# Fitting a minibinder to a cyclic nucleotide-binding domain

The surface this binder covers is part helix and part strand, with exposed aromatic rings, aliphatic side chains and a few charged groups. It belongs to a cyclic nucleotide-binding domain-containing protein from Enterobacterales, and the 90-residue minibinder lays its first and fourth helices across it.

Target sequence: MLYELLKYCPLEIMQCWRFDDISRGALICRQGEICQQFSLIVAGEVDVFYEAEDGRRYRQARYGKGDMLGELEIFESRHYICSVVAVGNVQLLSLPQAHFCRWLTLDNHFNQRMLRFFSQQYYQLSKKASSEQFVLAASARMPGIMAALSTI

Starting binder: DIVLEILRVLATNFREEARKYPGIYDPEETEEIYEEMLEIAAALEEEGTEENYERGKRLGDRIKERYSDREEAVVIGDLFKSIVEKLQNN

Co-folded model of the target and the binder:
């Protein structure tokens, strides 16, 4: 994912990335804040947490090199669904939303890769829901669906 | 310059890949390649000469060809070359 995205990235977008070193335990994304950037993990690992309305926290996933942050929320400037915290030291490349939108207009390889990514996520969510999740949703929250949408 | 910093990230990633699989990668050769990747990034930062652009493109190809059975090495070499080409053509 990471190397494939950067290979076709036009130079004008490449020059807009920000490189950040993030210390262990630092908050990278805060649940409920508006997403203003797209991020790629280039080194290290992060944990993804969801805090429910009742105050309970649920660890959703662990991401590492090659995974994206904000890829779901950035298209419509949505609020982050989950918080993201550095497990150890993390290195990120981050792109402000305006440059992300510009990239979508300039680079068909990026568009096709993102479409394939979302298609794969939705396919897995639908497959899982067909086998078990919709039966359980009437009695409880749907954390599996949210985790599937927020992973990768 | 963030583009040159991305070249340095690729050098670090190559070194980490090589150290993770020492039975596949020649440790002496891969440390030499790592150092050369950093030297090329530094040279391009100071002066973008045709010699330094060609040096960077050849190194990318060398990585791809030398470690052609390792997907991580192939994509790193290919991307390193691609970025050098972007800098040269701008």

Every structure and outcome here is computed by a prediction model, and no binding has been measured. Each round edits the best design so far, called the reference, and is judged against it. Edits carry forward only when their variant becomes the new reference.

## Glu72 and the two ends of the binder

Round 1. The binder's Glu72, on helix 4, hydrogen-bonds to and packs against target Tyr3, and forms a salt bridge with target Lys65. What does E72N do?

Result: The variant underperforms in silico, and the model cannot place it on the target with confidence. Asparagine is shorter and uncharged, so it gives up the salt bridge and may not reach Tyr3.

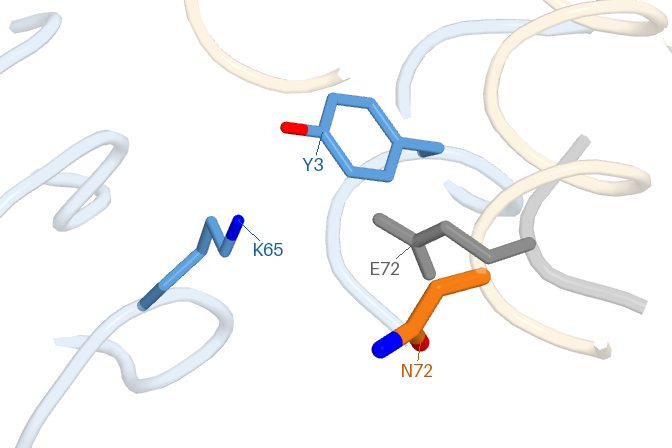
E72N beside target Tyr3 and Lys65, with the old side chain in gray, the new one in orange and target residues in blue. In every panel, a dashed line is a polar contact in that particular model; only those that persist from model to model count as bonds in the text.

Round 2. What if E72Y replaces the same glutamate, next to target Tyr3 and Lys65, with an aromatic ring?

Result: Predicted binding is weaker, again without a reliable pose. Tyrosine can both pack and hydrogen-bond, but that apparently does not replace a negative charge beside a lysine.

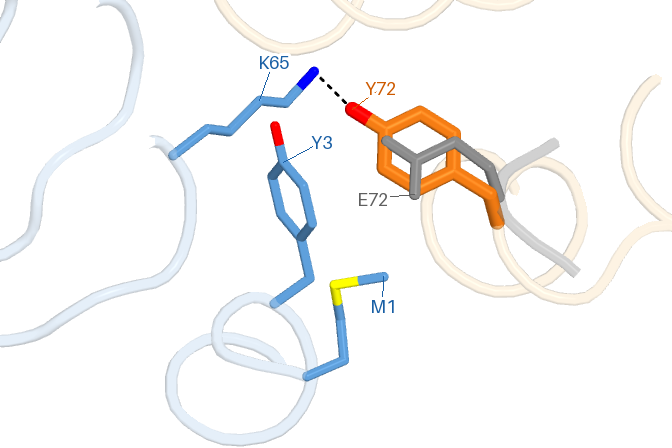
E72Y with target Met1, Tyr3 and Lys65.

Round 3. At one end of the binder, Ile2 rests on target Gln15, Trp17 and Phe19; at the other, Asn90 touches target Leu11. How do I2Y and N90M fare together?

Result: The pair brings a large predicted loss and leaves the binder's placement uncertain. Tyrosine may be too bulky for the space around position 2, but its effect cannot be separated from the methionine's.

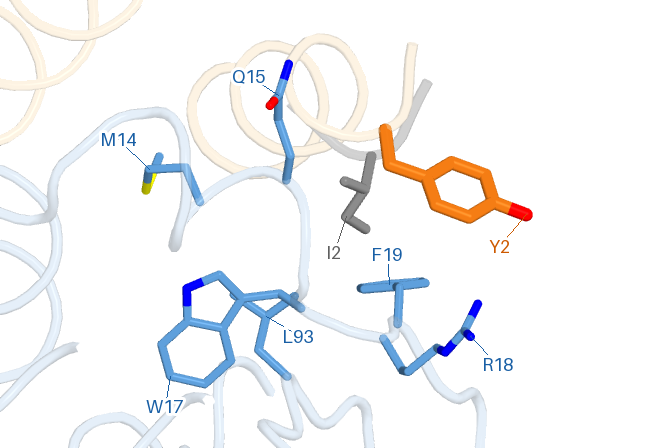
I2Y, laid onto the earlier design's pose, near target Gln15, Trp17 and Phe19.

## Along the contact faces of helices 1 and 4

Round 4. The binder's Glu5, on helix 1, lies against target Phe19. What happens when E5R reverses its charge?

Result: Predicted binding is much stronger, and this variant becomes the reference. Arg5 still lies on Phe19, and binder Ile6 now joins it there, while binder Val9 loses touch with target Val42. Arginine's flat, positive tip plausibly suits an electron-rich aromatic ring better than a carboxylate does.

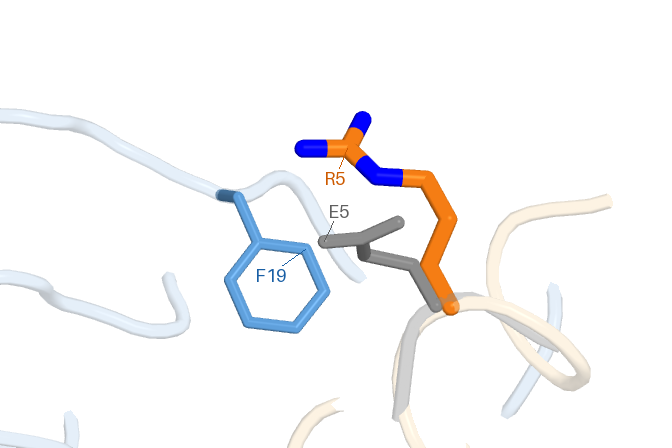
E5R next to target Phe19.

Round 5. In the reference, Lys86 on helix 4 hydrogen-bonds to the backbone of target Lys7 and leans on target Cys9 and Met14. What follows from K86Y?

Result: The design underperforms by a wide margin in silico, with no dependable pose. A slender, flexible lysine can bring its amine to a backbone carbonyl, an approach that a rigid ring probably cannot copy.

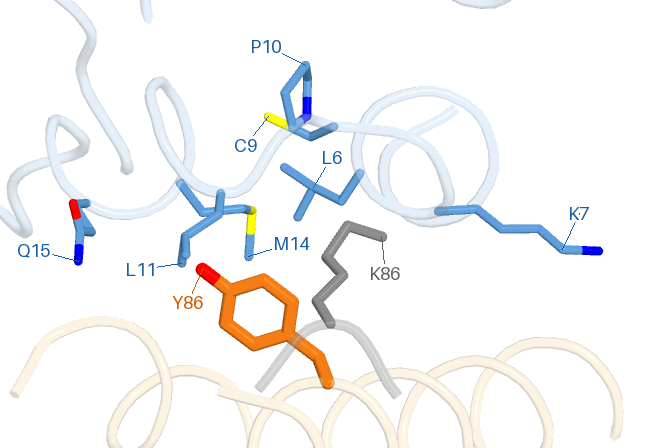
K86Y near target Lys7, Cys9 and Met14.

Round 6. Binder Ile6 sits against target Phe19 and Leu93, while Glu72 engages target Tyr3 and Lys65. What comes of combining I6A and E72M?

Result: There is a large predicted loss, and the binder adopts a different pose. Ala6 only grazes target Gln15, while Met72 lands on target Phe19 and Gln91, with a backbone hydrogen bond to the latter. Removing hydrophobic bulk and a salt bridge together may leave too little to hold the original arrangement.

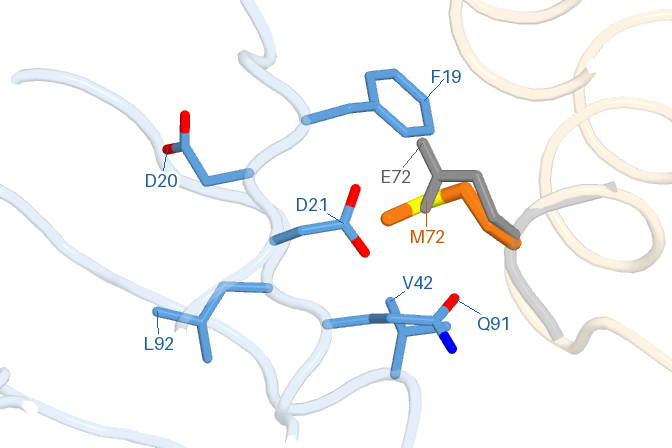
E72M, with the old binder laid onto the new pose, near target Phe19 and Gln91.

Round 7. The binder's Arg5 rests on target Phe19. How does R5Y, which puts one ring beside another, compare?

Result: Predicted binding is weaker. Tyr5 keeps the contact with Phe19, but binder Ile6 loses its own. Glutamate, arginine and tyrosine all touch this ring, so positive charge or the fit of the neighboring Ile6 may be what sets arginine apart.

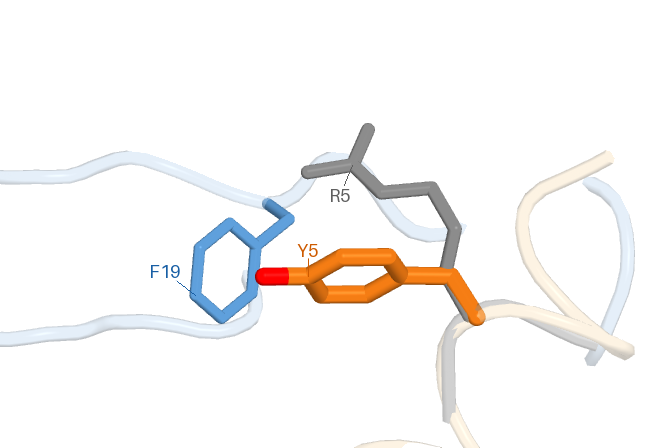
R5Y beside target Phe19.

Round 8. With binder Arg5 on target Phe19 and binder Ile83 on target Met14, what do R5F and I83M do together?

Result: The variant falls far below the reference in silico, and no trustworthy pose emerges. Phenylalanine removes a charge, and methionine trades a branched side chain for a more flexible one. Either or both could be responsible.

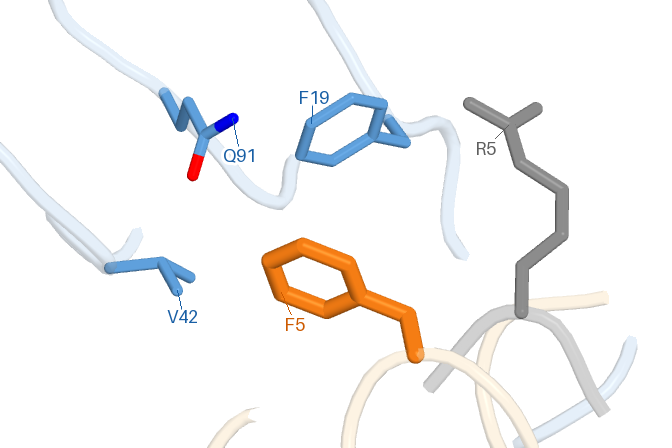
R5F with target Phe19, Val42 and Gln91.

Round 9. R5K changes the binder's contact with target Phe19 but keeps its charge, and L87P replaces a helix 4 leucine that just brushes target Leu11. How does the pair fare?

Result: Predicted binding is much weaker. Lys5 stays on Phe19, and Pro87 makes no lasting contact. Binder Val9 regains target Val42, but binder Val3 comes away from target Leu11, Met14 and Gln15. Proline lacks the backbone NH that a helix uses and may distort this end of helix 4, so the round does not show whether lysine alone could replace arginine.

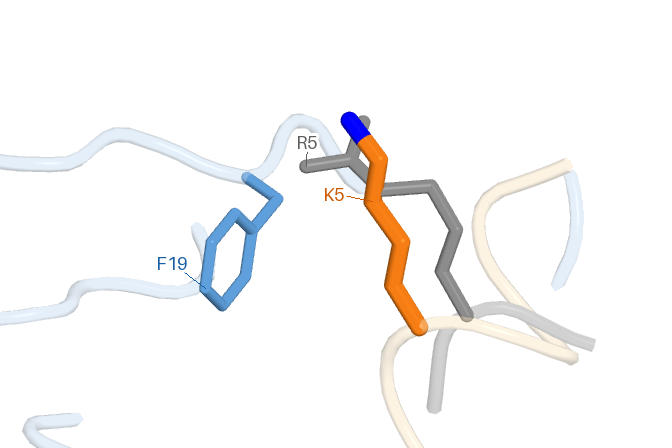
R5K beside target Phe19.

## The charged positions on helix 4

Round 10. What happens when E72A trims the binder's glutamate beside target Tyr3 and Lys65 to a methyl group?

Result: The edit gives a predicted loss. Ala72 has no consistent contact with the target, and a new contact between binder Ile2 and target Arg18 does not make up the difference. Together with the asparagine and tyrosine variants, this suggests that glutamate's combination of reach and charge matters.

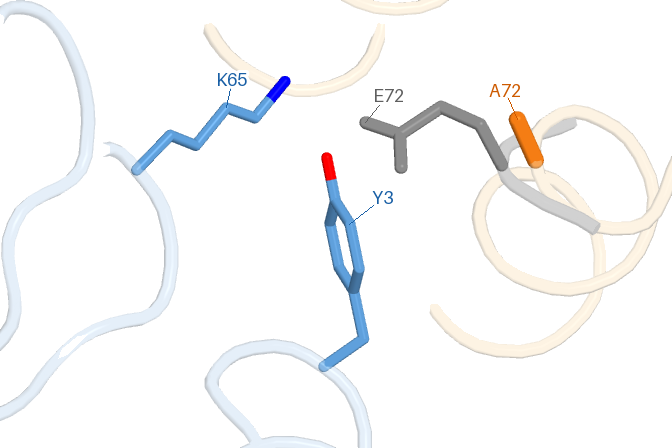
E72A with target Tyr3 and Lys65.

Round 11. Binder Glu72 meets target Tyr3 and Lys65, and binder Lys86 meets the target's Lys7 backbone, Cys9 and Met14. What is the effect of E72R with K86Q?

Result: The predicted loss is large, and the model settles on no convincing placement. Arg72 could repel Lys65, while Gln86 is shorter than lysine and neutral. How much each contributes is unresolved.

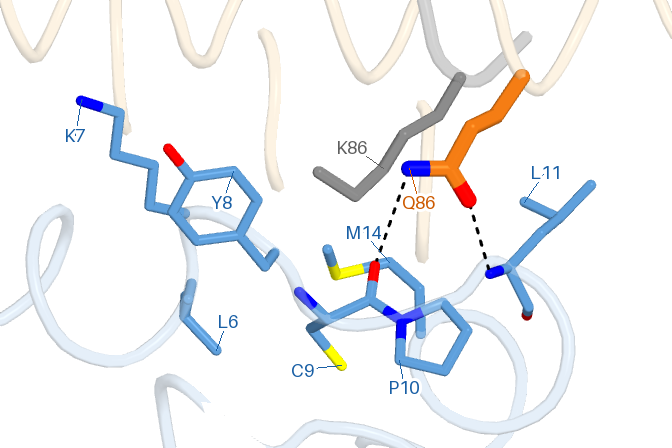
K86Q near target Lys7, Cys9 and Met14.

Round 12. E72I puts a hydrocarbon where the binder's glutamate meets target Tyr3 and Lys65, and L87K adds a charge where leucine skims target Leu11. How do they perform together?

Result: They underperform in silico. Ile72 still packs against Tyr3, without the hydrogen bond or the salt bridge, and Lys87 finds no steady partner. Binder Glu16 now pairs with target Lys65, while binder Lys86 slips off target Cys9 and Met14. The substitute salt bridge apparently cannot offset the combined changes.

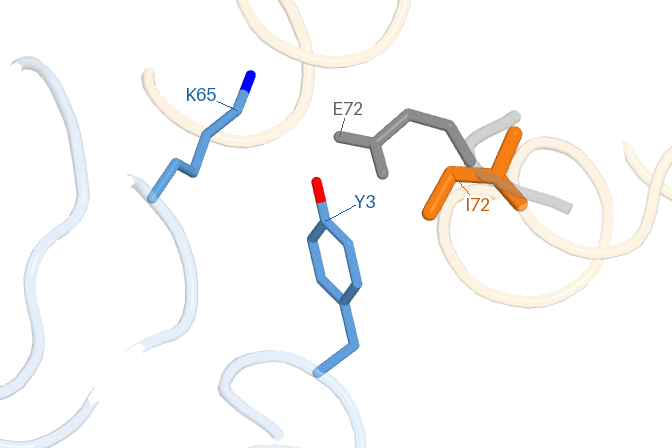
E72I with target Tyr3 and Lys65.

Round 13. Binder Lys86 donates a hydrogen bond to the target's Lys7 backbone and lies along target Cys9 and Met14. What does the nonpolar ring of K86F do here?

Result: Predicted binding is far weaker, with an uncertain pose. Phenylalanine's side chain cannot donate that bond. Since tyrosine has a donor and also fares badly, the likely problem includes ring shape or the missing charge.

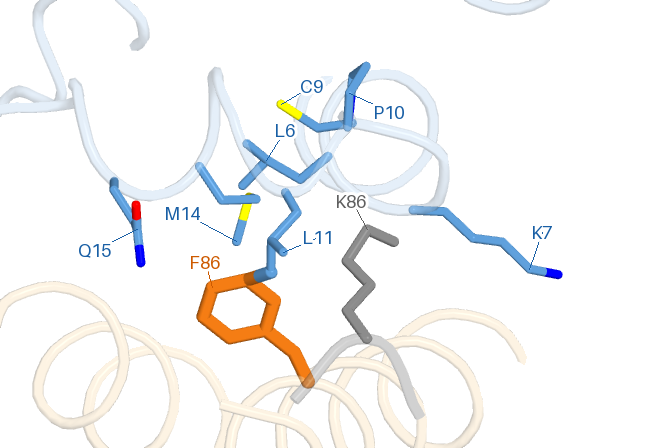
K86F near target Lys7, Cys9 and Met14.

## Helix 1 and the target's strands

Round 14. Binder Ile2 contacts target Gln15, Trp17 and Phe19. What changes when I2T makes it smaller and more polar?

Result: Predicted binding is essentially unchanged, so the reference keeps Ile2. Thr2 touches Trp17 and Phe19 and hydrogen-bonds to the Trp17 backbone, but no longer packs against Gln15. The new bond may roughly balance the lost packing.

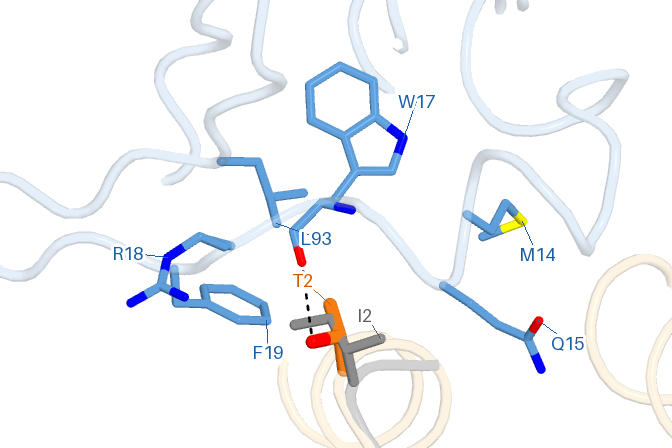
I2T among target Gln15, Trp17 and Phe19.

Round 15. How about I2V, which removes one carbon from the same isoleucine against target Gln15, Trp17 and Phe19?

Result: This variant outperforms the reference in silico and takes its place. Val2 keeps the same partners, and binder Val9 regains target Val42. Meanwhile, binder Val3 loses target Leu11, and binder Lys86 loses its packing on target Cys9 and Met14. Valine may let helix 1 settle more comfortably, though these mixed changes do not clearly explain the gain.

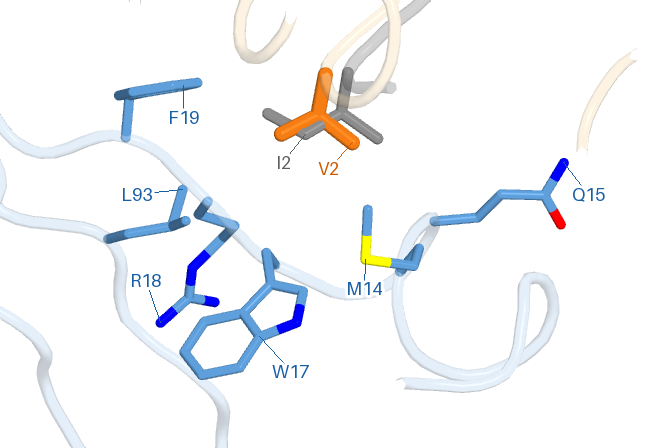
I2V among target Gln15, Trp17 and Phe19.

Round 16. Binder Asn13 hydrogen-bonds to target Tyr3, whereas binder Lys64, on helix 3, has no regular contact with the target. What do N13H and K64M bring?

Result: The pair yields a predicted gain, and both edits enter the reference. His13 keeps the hydrogen bond, packs against target Tyr3, Val42 and Lys65, and hydrogen-bonds to the Val42 backbone. Binder Ser82 loses its bond to the target's Lys7 backbone, and Met64 makes no steady target contact. Histidine's ring offers both packing surface and polar atoms, a plausible explanation, but neither edit is tested alone.

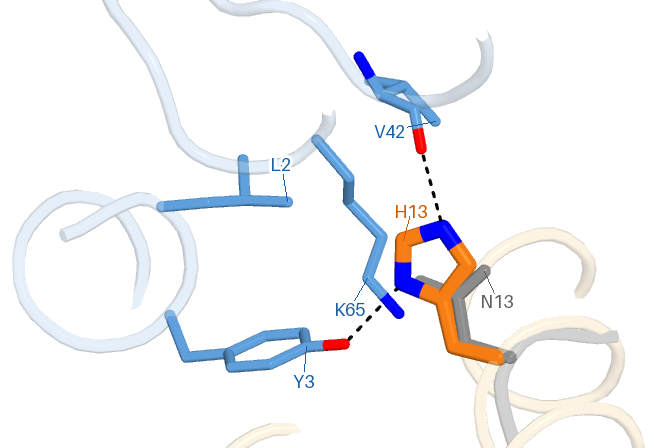
N13H with target Leu2, Tyr3, Val42 and Lys65.

Round 17. Binder Val2 sits against target Gln15, Trp17 and Phe19. What happens when V2A shortens it further?

Result: Predicted binding is weaker, so valine stays. Ala2 reaches only Gln15. Binder Ile6 picks up target Met14, but binder Arg5 loses a salt bridge to target Asp21 that is present in the current reference. A methyl group is probably too small to reach the aromatic rings.

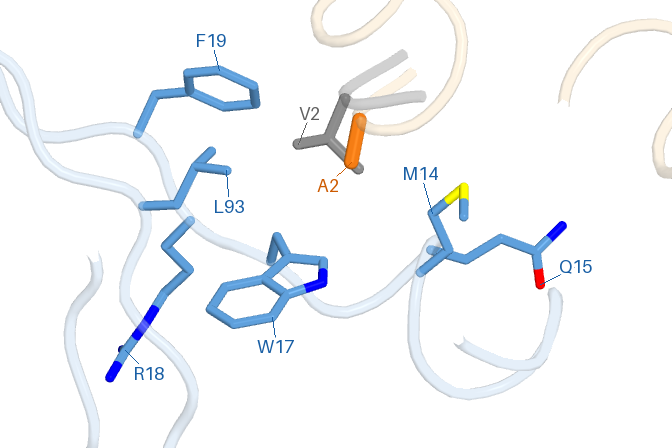
V2A among target Gln15, Trp17 and Phe19.

## The whole interface

The best design comes from round 16 and carries I2V, E5R, N13H and K64M. It far outperforms the starting binder in silico, and its interface is predicted with confidence.

Final binder: DVVLRILRVLATHFREEARKYPGIYDPEETEEIYEEMLEIAAALEEEGTEENYERGKRLGDRIMERYSDREEAVVIGDLFKSIVEKLQNN

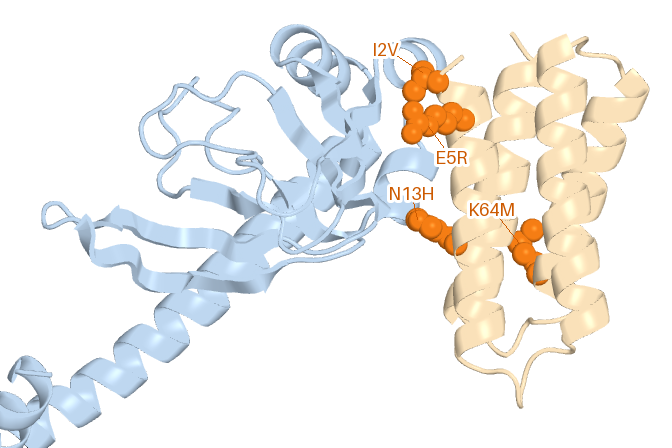
The final complex, with the target in pale blue, the binder in pale orange and the side chains that differ from the start as orange spheres.

On helix 1, the predictions favor a compact, branched hydrophobic residue at position 2, against target Trp17 and Phe19. Valine does best, threonine matches isoleucine, and alanine seems too small. Position 5 prefers arginine, which lies on target Phe19 and, in the final model, pairs with target Asp21. Histidine at 13, introduced together with Met64, links target Tyr3 and Val42. Binder Val3, Ile6, Val9 and Leu10 supply the surrounding nonpolar packing, though none is edited alone.

On helix 4, the predictions favor glutamate at 72 for target Tyr3 and Lys65, and lysine at 86 for the target's Lys7 backbone. Between them, binder Val75, Ile76 and Leu79 gather around target Tyr3, Asp78 pairs with target Lys7, and Ile83 covers target Met14.

The modelled outcomes argue against aromatic rings at binder positions 5 and 86, and against giving up the acid at 72. Tyrosine at 2, alanine at 6 and proline at 87 also deserve caution, although each appears only in a paired edit. Overall, the predictions favor a closely fitted hydrophobic face, with long, charged side chains placed where the target offers them a partner.